# Fitting a minibinder to a PaaI family thioesterase

How does a small protein grip a surface where oily and charged groups lie side by side? This site on a PaaI family thioesterase from Eubacteriales offers aromatic rings and glycine-rich strands beside an acidic loop. Covering nonpolar surface is generally favorable, while covering a charge costs energy unless it finds a partner.

The target sequence is: MERGCEMEREIKEHKVAEQIPWRETCFGCNDGVSEGVGMRAYVTDDGYVVGLCRAKTEHQGFPDTVHGGIIATYFDEVLWHATRIGDSETIAMTVEIKVTYLRPVGIGQELRIVAGPARVEGRHIYVDGFLLLEDGQTAAKALAHYIALRPENGLNQTETCRVKHPQTSGPETVRF

The 64-residue starting binder is: EELFELEKGNKSLRIFPSVFDPKKLRVVVKRKTKGKLDMYVKEVDLNDEKDREELIELIREVLQ

Predicted starting complex, target first:
């Protein structure tokens, strides 16, 4: 069932419920890593995960345009957090991320990456997402596939992604 | 734009339109526990019998 008006979604205000903690050594989320993406992720009160970041000059591929691999990192960082809503006991490992690039992403843009609900089938987890430019246009979409691992399968609970709380308050709302 | 809200004790259930699928409702269940956000999110298609049964069970769970 493919509708021709998917790209005509009405932008709405979503209230931020909390900010997701970030790891000190994470390339995607720790803004203390100078070459990192600097993604800040939030959970809205209606249950979405939203990532906010500014497209850095260091991440360009073509002149003034974010490298496609960096865009995949944006999705990998944000969509993964959707697997943690309601389940802080397992670890989700990325199996595949499919990115569809629709528009170039300009350097310096303030970006919003929105993750849909995790869809669980046994140990498999699927998350859809989209990337919005400052003007609200969708620049890319993604579908992520994860597999859930339990701590008794050789992974340690202490390796969760919750390591620090943010130093400053984030926005009260996000539009998408 | 919240469509429905139910609260009892330390639990709540709220329903929203889905951003990703206009045919679905987004159901958000929260449980306040010590120092942690305990949130469960499910998208429900009311035309799907399994989804309807799950929504009914979530409502019962909140009312307990």
């Amino acid at each position: 069932m493919e509708r021709g008006c998917e790209m005509e979604r009405e932008i709405k205000e979503h209230k931020v419920a909390e900010q997701i903690p970030w790891r000190e050594t994470c390339f995607g989320c720790n803004d203390g890593v100078s070459e990192g993406v600097g993604m800040r992720a939030y959970v809205t009160d209606d249950g979405y995960v939203v990532g906010l970041c500014r497209a850095k000059t260091e991440h360009q591929g073509f002149p003034d345009t974010v490298h496609g691999g960096i865009i995949a990192t944006y999705f990998d960082e944000v969509l993964w957090h959707a697997t943690r809503i309601g389940d802080s006991e397992t670890i989700a490992m990325t199996v595949e991320i499919k990115v569809t690039y629709l528009r170039p992403v300009g350097i310096g843009q303030e970006l919003r990456i929105v993750a849909g609900p995790a869809r669980v089938e046994g140990r498999h987890i699927y998350v859809d997402g989209f990337l919005l430019l400052e003007d609200g246009q969708t620049a890319a979409k993604a579908l992520a596939h994860y597999i859930a691992l339990r701590p008794e399968n050789g992974l340690n609970q202490t390796e969760t992604c919750r390591v620090k709380h943010p130093q400053t308050s984030g926005p009260e709302t996000v539009r998408f | 734009e919240e469509l429905f809200e139910l609260e009892k004790g330390n639990k709540s259930l709220r329903i929203f339109p889905s951003v990703f699928d206009p045919k679905k409702l987004r159901v958000v269940v929260k449980r306040k526990t010590k120092g942690k956000l305990d949130m469960y999110v499910k998208e429900v298609d009311l035309n799907d019998e399994k989804d309807r049964e799950e929504l009914i069970e979530l409502i019962r769970e909140v009312l307990q």

Every structure and outcome here comes from a computer model, and none from an experiment. Each step edits the running best and is compared with it. Edited residues belong to the binder, and the partners they touch belong to the target.

## E1R + R14V + F20L

What happens when two salt bridges and an aromatic contact are edited together? Glu1 pairs with the target's Lys12, and Arg14 with Asp45. Phe20, in a loop, covers Tyr48, Val114 to Gly116 and Asp128 to Phe130.

The variant ranks worse and is dropped. The model cannot place it reliably, so its contacts are unknown. Losing the charge pairs may be responsible, but no edit is isolated.

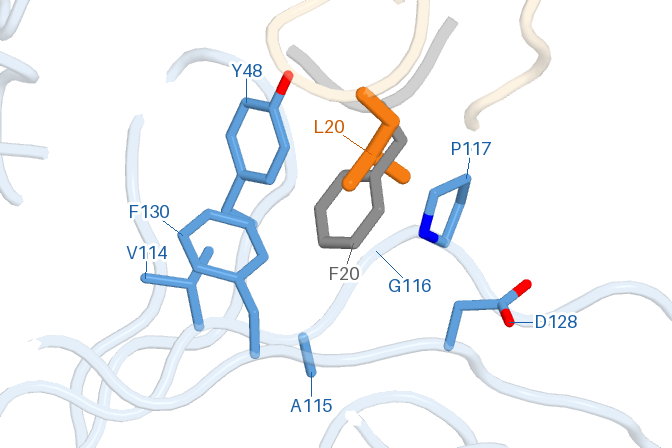
F20L near the target's Tyr48, Val114 and Phe130, with the old side chain gray, the new one orange and target residues blue. Here and below, any dashes link polar atoms that lie close in one sampled model; a bond that most other predictions lack is treated as absent in the text.

## R26T

What does a shorter side chain do at position 26? Arg26, in the binder's third strand, rests against Tyr48 and Pro117.

Computed binding goes up sharply, and this becomes the running best. Thr26 gives up Pro117 but keeps its packing on Tyr48 and adds a hydrogen bond to it. A compact, strand-friendly residue with a hydroxyl plausibly suits the tyrosine better than a long, flexible cation.

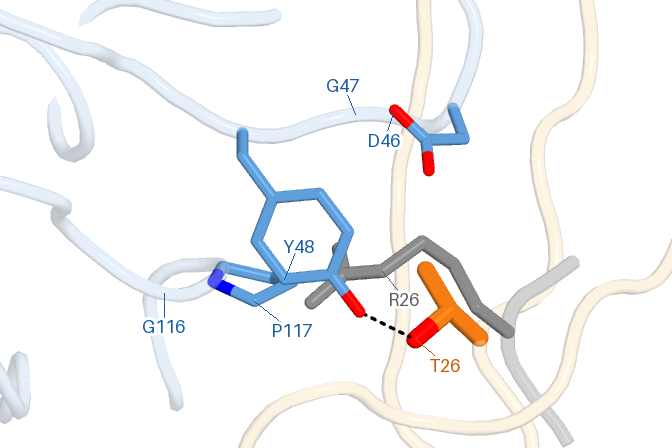
R26T with the target's Tyr48 and Pro117.

## D38T + V41A + K42M

How does the fourth strand take new side chains? Val41 touches Gly47 and Pro117, while Asp38 and Lys42 have no lasting partner.

The ranking holds level, and the edits are not kept. Ala41 retains valine's partners, suggesting that a methyl group suffices. Thr38 stays free, Met42 grazes Pro117, and the binder's Tyr40 now meets Gly86.

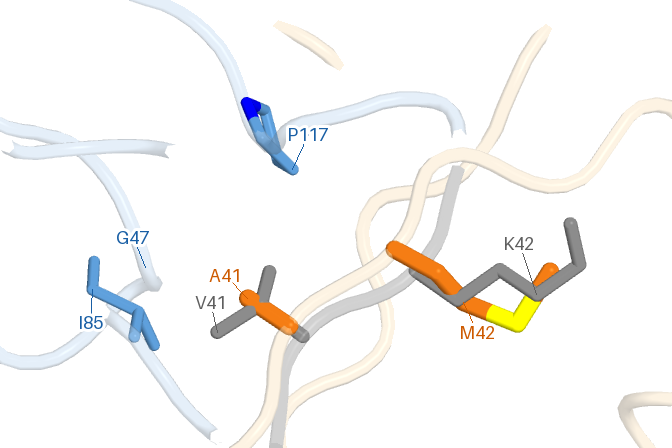
V41A + K42M near the target's Gly47, Ile85 and Pro117.

## K42M

What does methionine at 42 do alone? The lysine it replaces has no regular contact with the target.

By the model, the variant is about as likely to bind, so Lys42 stays. Met42 finds no partner either, leaving its nonpolar chain nothing on the target to cover.

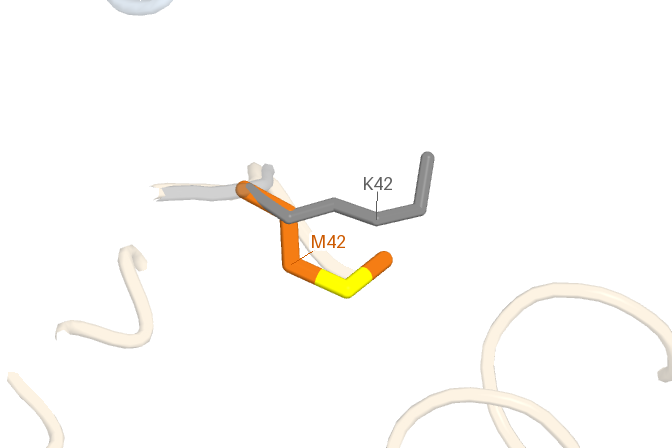
K42M, with no target residue close enough to draw.

## T26R + K32R + E43D

What if arginine returns to 26 alongside two conservative edits? Thr26 hydrogen-bonds to Tyr48, Glu43 leans on Pro117, and Lys32 is free.

Computed binding barely moves, and the running best stands. Arg26 packs on Tyr48 and now hydrogen-bonds to the backbone of Asp46 and Gly47. Asp43 keeps Pro117, Arg32 stays free, and the binder's Val41 trades Pro117 for Ile85. The backbone bonds or the companion edits may compensate, so threonine's advantage seems to depend on context.

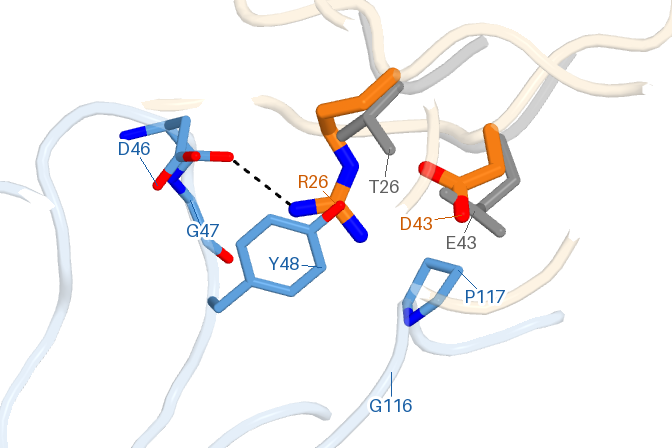
T26R + E43D near the target's Asp46, Gly47, Tyr48 and Pro117.

## R14T

How does threonine fare at 14, in the second strand? Arg14 forms a salt bridge with Asp45 in the acidic loop.

This design ranks far worse and is discarded. No dependable binding arrangement emerges. Threonine has neither arginine's charge nor its reach, so the bridge probably anchors the binder, which would also fit the result with valine in the first step.

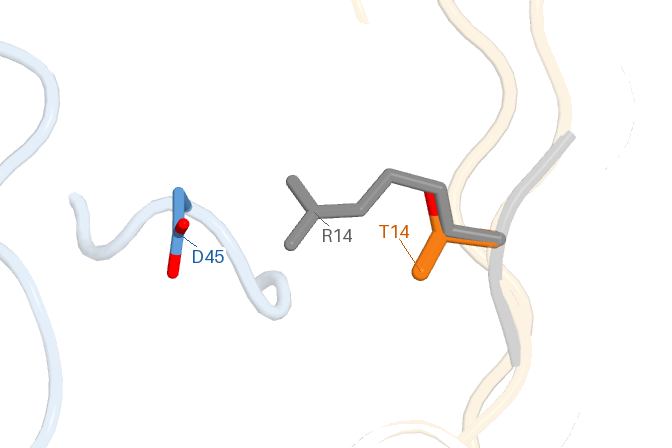
R14T laid onto the earlier design's pose, beside the target's Asp45.

## V19I + T26R + E61K

What follows from enlarging residue 19, restoring Arg26 and reversing a helix charge? Val19 touches Tyr48, Phe130 and Phe176, and its backbone hydrogen-bonds to Tyr48. Thr26 also bonds to Tyr48, while Glu61 has no partner.

The model finds binding less likely, and the edits are dropped. Ile19 preserves valine's contacts and Lys61 stays free. Arg26 packs on Tyr48 and Pro117 and bonds to the backbone of Asp46 and Gly47. Losing threonine may contribute, but a similar arginine was tolerated earlier, so the cause is uncertain.

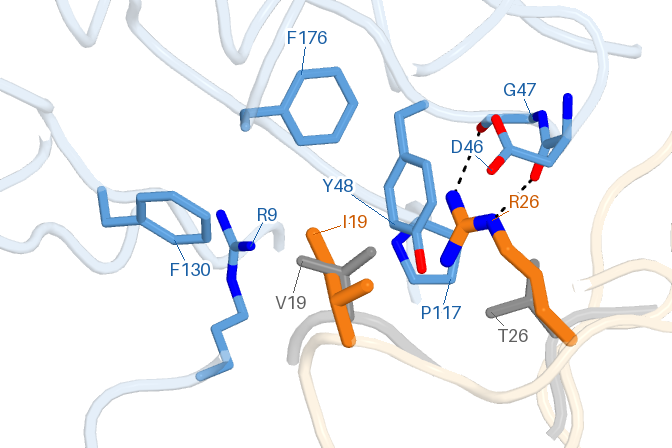
V19I + T26R among the target's Tyr48, Pro117, Phe130 and Phe176.

## K34G

Does glycine in a binder loop make a difference? Lys34 makes no steady contact with the target.

The ranking is essentially unchanged, and lysine stays. Gly34 is also out of contact, and the loop appears to tolerate the extra flexibility.

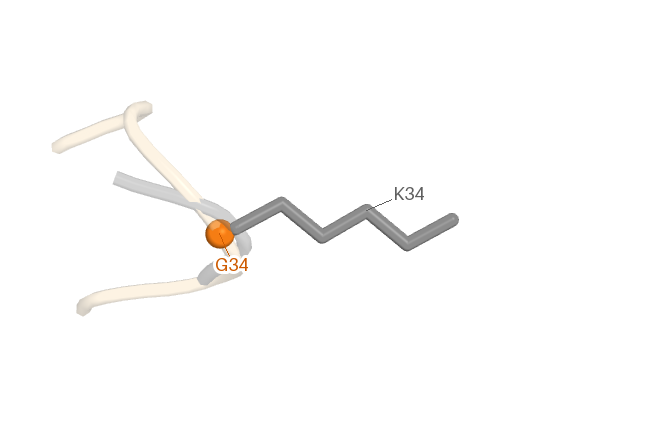
K34G, with no target residue near enough to show.

## L25H

What does a polar ring do in the third strand? Leu25 neighbors Thr26 but has no target partner itself.

Computed binding goes down, so leucine remains. His25 does not engage the target, though the binder's Lys30 gains a hydrogen bond to the Asp45 backbone and Met39 packs against Asp45. These contacts do not explain the decline; histidine may disturb the binder's own packing.

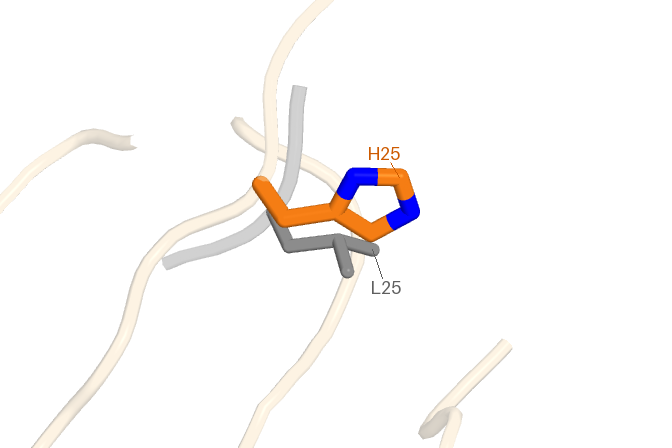
L25H, with no target residue within drawing range.

## E54Q

Does a charge on the binder's helix matter? Glu54 has no persistent target contact.

The variant ranks about the same and is not adopted. Gln54 is equally detached, so this charge probably has little bearing on the interface.

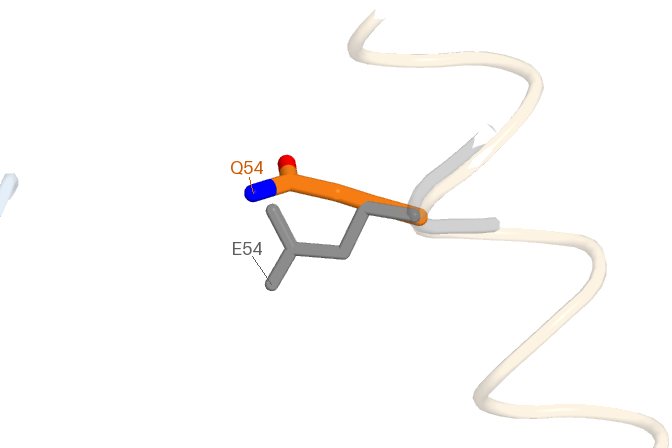
E54Q, with no target residue close enough to appear.

## E1A + F16L + V28A

What comes of trimming side chains along the interface? Glu1 now lies against Lys12, while Phe16 and Val28 both pack on Asp46.

The result ranks worse and is set aside. Ala1 only brushes Lys12, Leu16 and Ala28 still reach Asp46, and the binder's Met39 adds Asp45. Smaller side chains may cover the loop less snugly, though their separate effects are unknown.

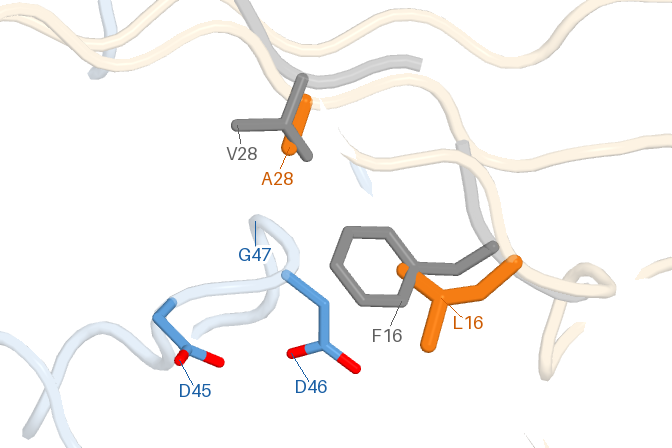
F16L + V28A near the target's Asp45, Asp46 and Gly47.

## K30R + Y40R + V41A

How do two arginines combine with alanine at 41? Lys30 skims Asp45, Tyr40 has no steady partner, and Val41 touches Gly47 and Pro117.

By the model, this design is more likely to bind, and it becomes the running best. Arg30 lightly touches Ala17 and Asp45, Arg40 grazes Ile85 and Gly86, and Ala41 keeps valine's partners. The binder's Leu37 gains Val43, and Met39 gains Asp45. The fourth strand may settle more closely, but no single edit can take the credit.

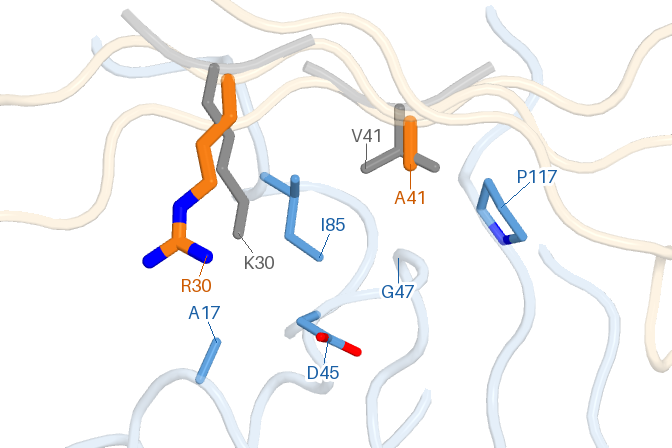
K30R + V41A near the target's Ala17, Asp45, Gly47 and Pro117.

## E1D

What about a shorter acid at the binder's tip? In the running best, Glu1 makes only glancing contact with Lys12.

Computed binding stays level, and Glu1 is retained. Asp1 loses that contact, which suggests it contributes little by now.

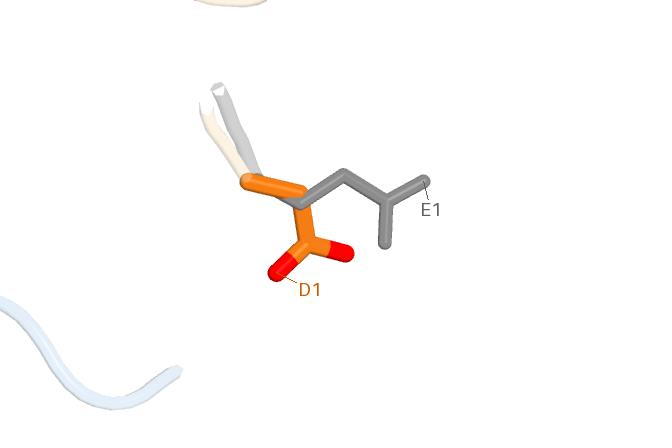
E1D, with no target residue near enough to draw.

## E1I + R30Y + L37I

How do two isoleucines and a tyrosine fit? Glu1 brushes Lys12, Arg30 brushes Ala17 and Asp45, and Leu37 packs on Glu18 and Val43.

The design ranks much worse and is dropped. Tyr30 hydrogen-bonds to the Asp45 backbone, but neither isoleucine holds a target contact. Since Asp1 lost its contact harmlessly, the likelier causes are the missing Leu37 packing and the loss of positive charge near Asp45.

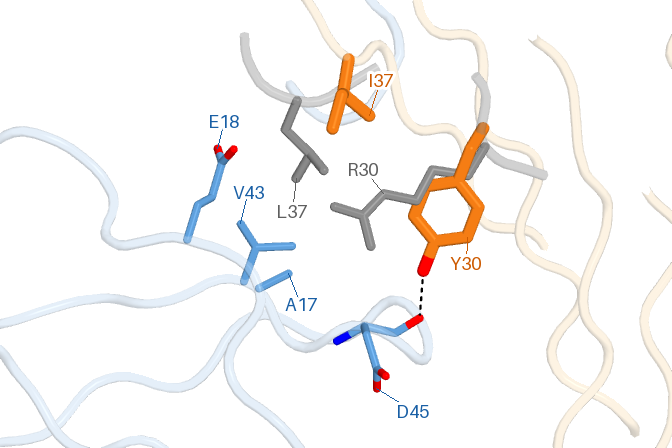
R30Y + L37I near the target's Ala17, Glu18, Val43 and Asp45.

## K42R

Does the type of cation at 42 matter? Lys42 now just reaches Pro117.

The ranking shows no real change, so lysine stays. Arg42 touches Pro117 just as lightly, and the binder's Leu37 adds Ala17. As with methionine, the position seems too peripheral to matter much.

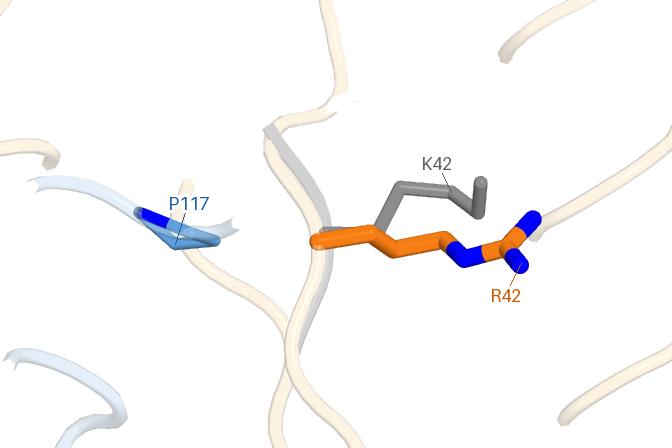
K42R beside the target's Pro117.

## S18W

What does a large ring do next to Val19 and Phe20? Ser18, in the same loop, is only faintly in contact with Tyr48.

Computed binding falls steeply, and serine is kept. Trp18 packs on Tyr48 and Phe130, but Val19 loses Phe130, and Phe20 leaves Tyr48 and Ala115 for Arg9 and Leu132. The binder's Glu43 also gains a salt bridge with Arg119. Tryptophan appears to push its neighbors out of place, costing more than the new contacts return.

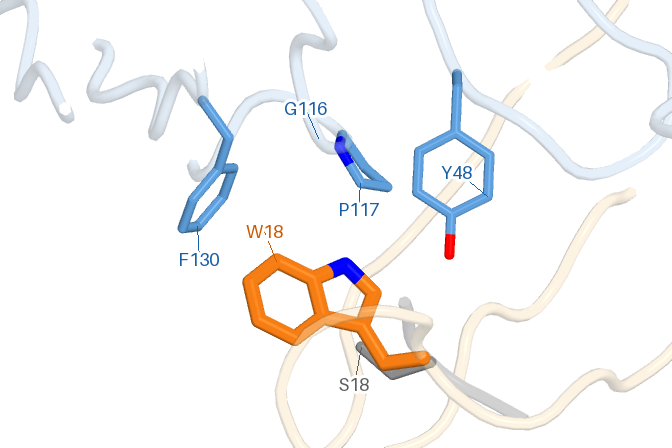
S18W near the target's Tyr48 and Phe130.

## F20I

Is the shape of residue 20 important? Phe20 spreads over Tyr48, Val114 to Gly116 and Asp128 to Phe130.

The model rates the variant about equally likely to bind, and Phe20 stays. Ile20 touches only Gly116, Asp128 and Phe130, so a nonpolar group at this part of the patch may be enough.

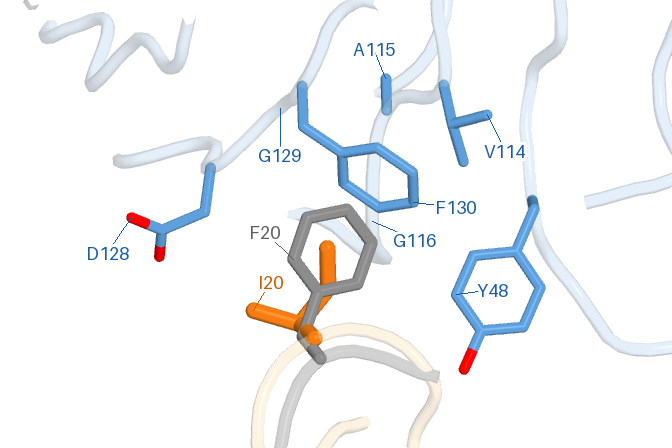
F20I over the target's Tyr48, Gly116, Asp128 and Phe130.

## What does this target want from a binder?

The best design carries R26T + K30R + Y40R + V41A. It ranks far better than the start, and the model is confident of its interface.

Its sequence is: EELFELEKGNKSLRIFPSVFDPKKLTVVVRRKTKGKLDMRAKEVDLNDEKDREELIELIREVLQ

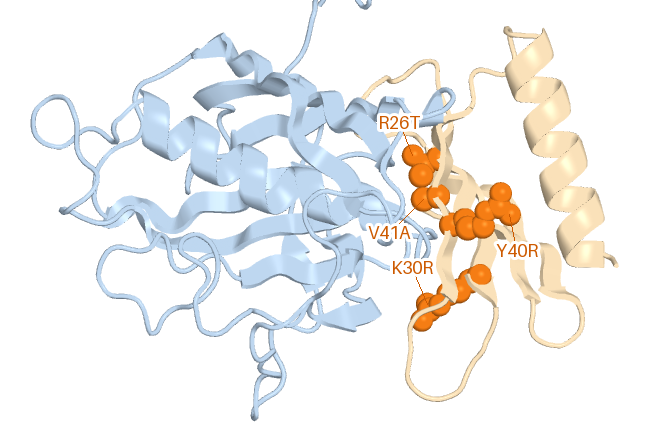
The final complex, with the target pale blue, the binder pale orange and side chains that differ from the start as orange spheres.

At the target's acidic loop, the predictions favor arginine at binder position 14 to pair with Asp45, and Phe16 and Val28 against Asp46. On the aromatic patch, they favor Val19 and a nonpolar residue at 20, either phenylalanine or isoleucine. Threonine is preferred at 26 for its hydrogen bond to Tyr48, although arginine can serve in some combinations.

Further along, Leu37 and Met39 supply nonpolar packing around the target's Val43, and Met39 also forms a backbone hydrogen bond with Gly86. Arg30, Arg40 and a small Ala41 are favored as a set. Positions 34, 42 and 54 tolerate the edits tried.

The predictions argue against removing the charge at 14, placing tryptophan at 18 or putting histidine at 25. Extra contacts do not ensure stronger predicted binding, especially when they displace existing ones.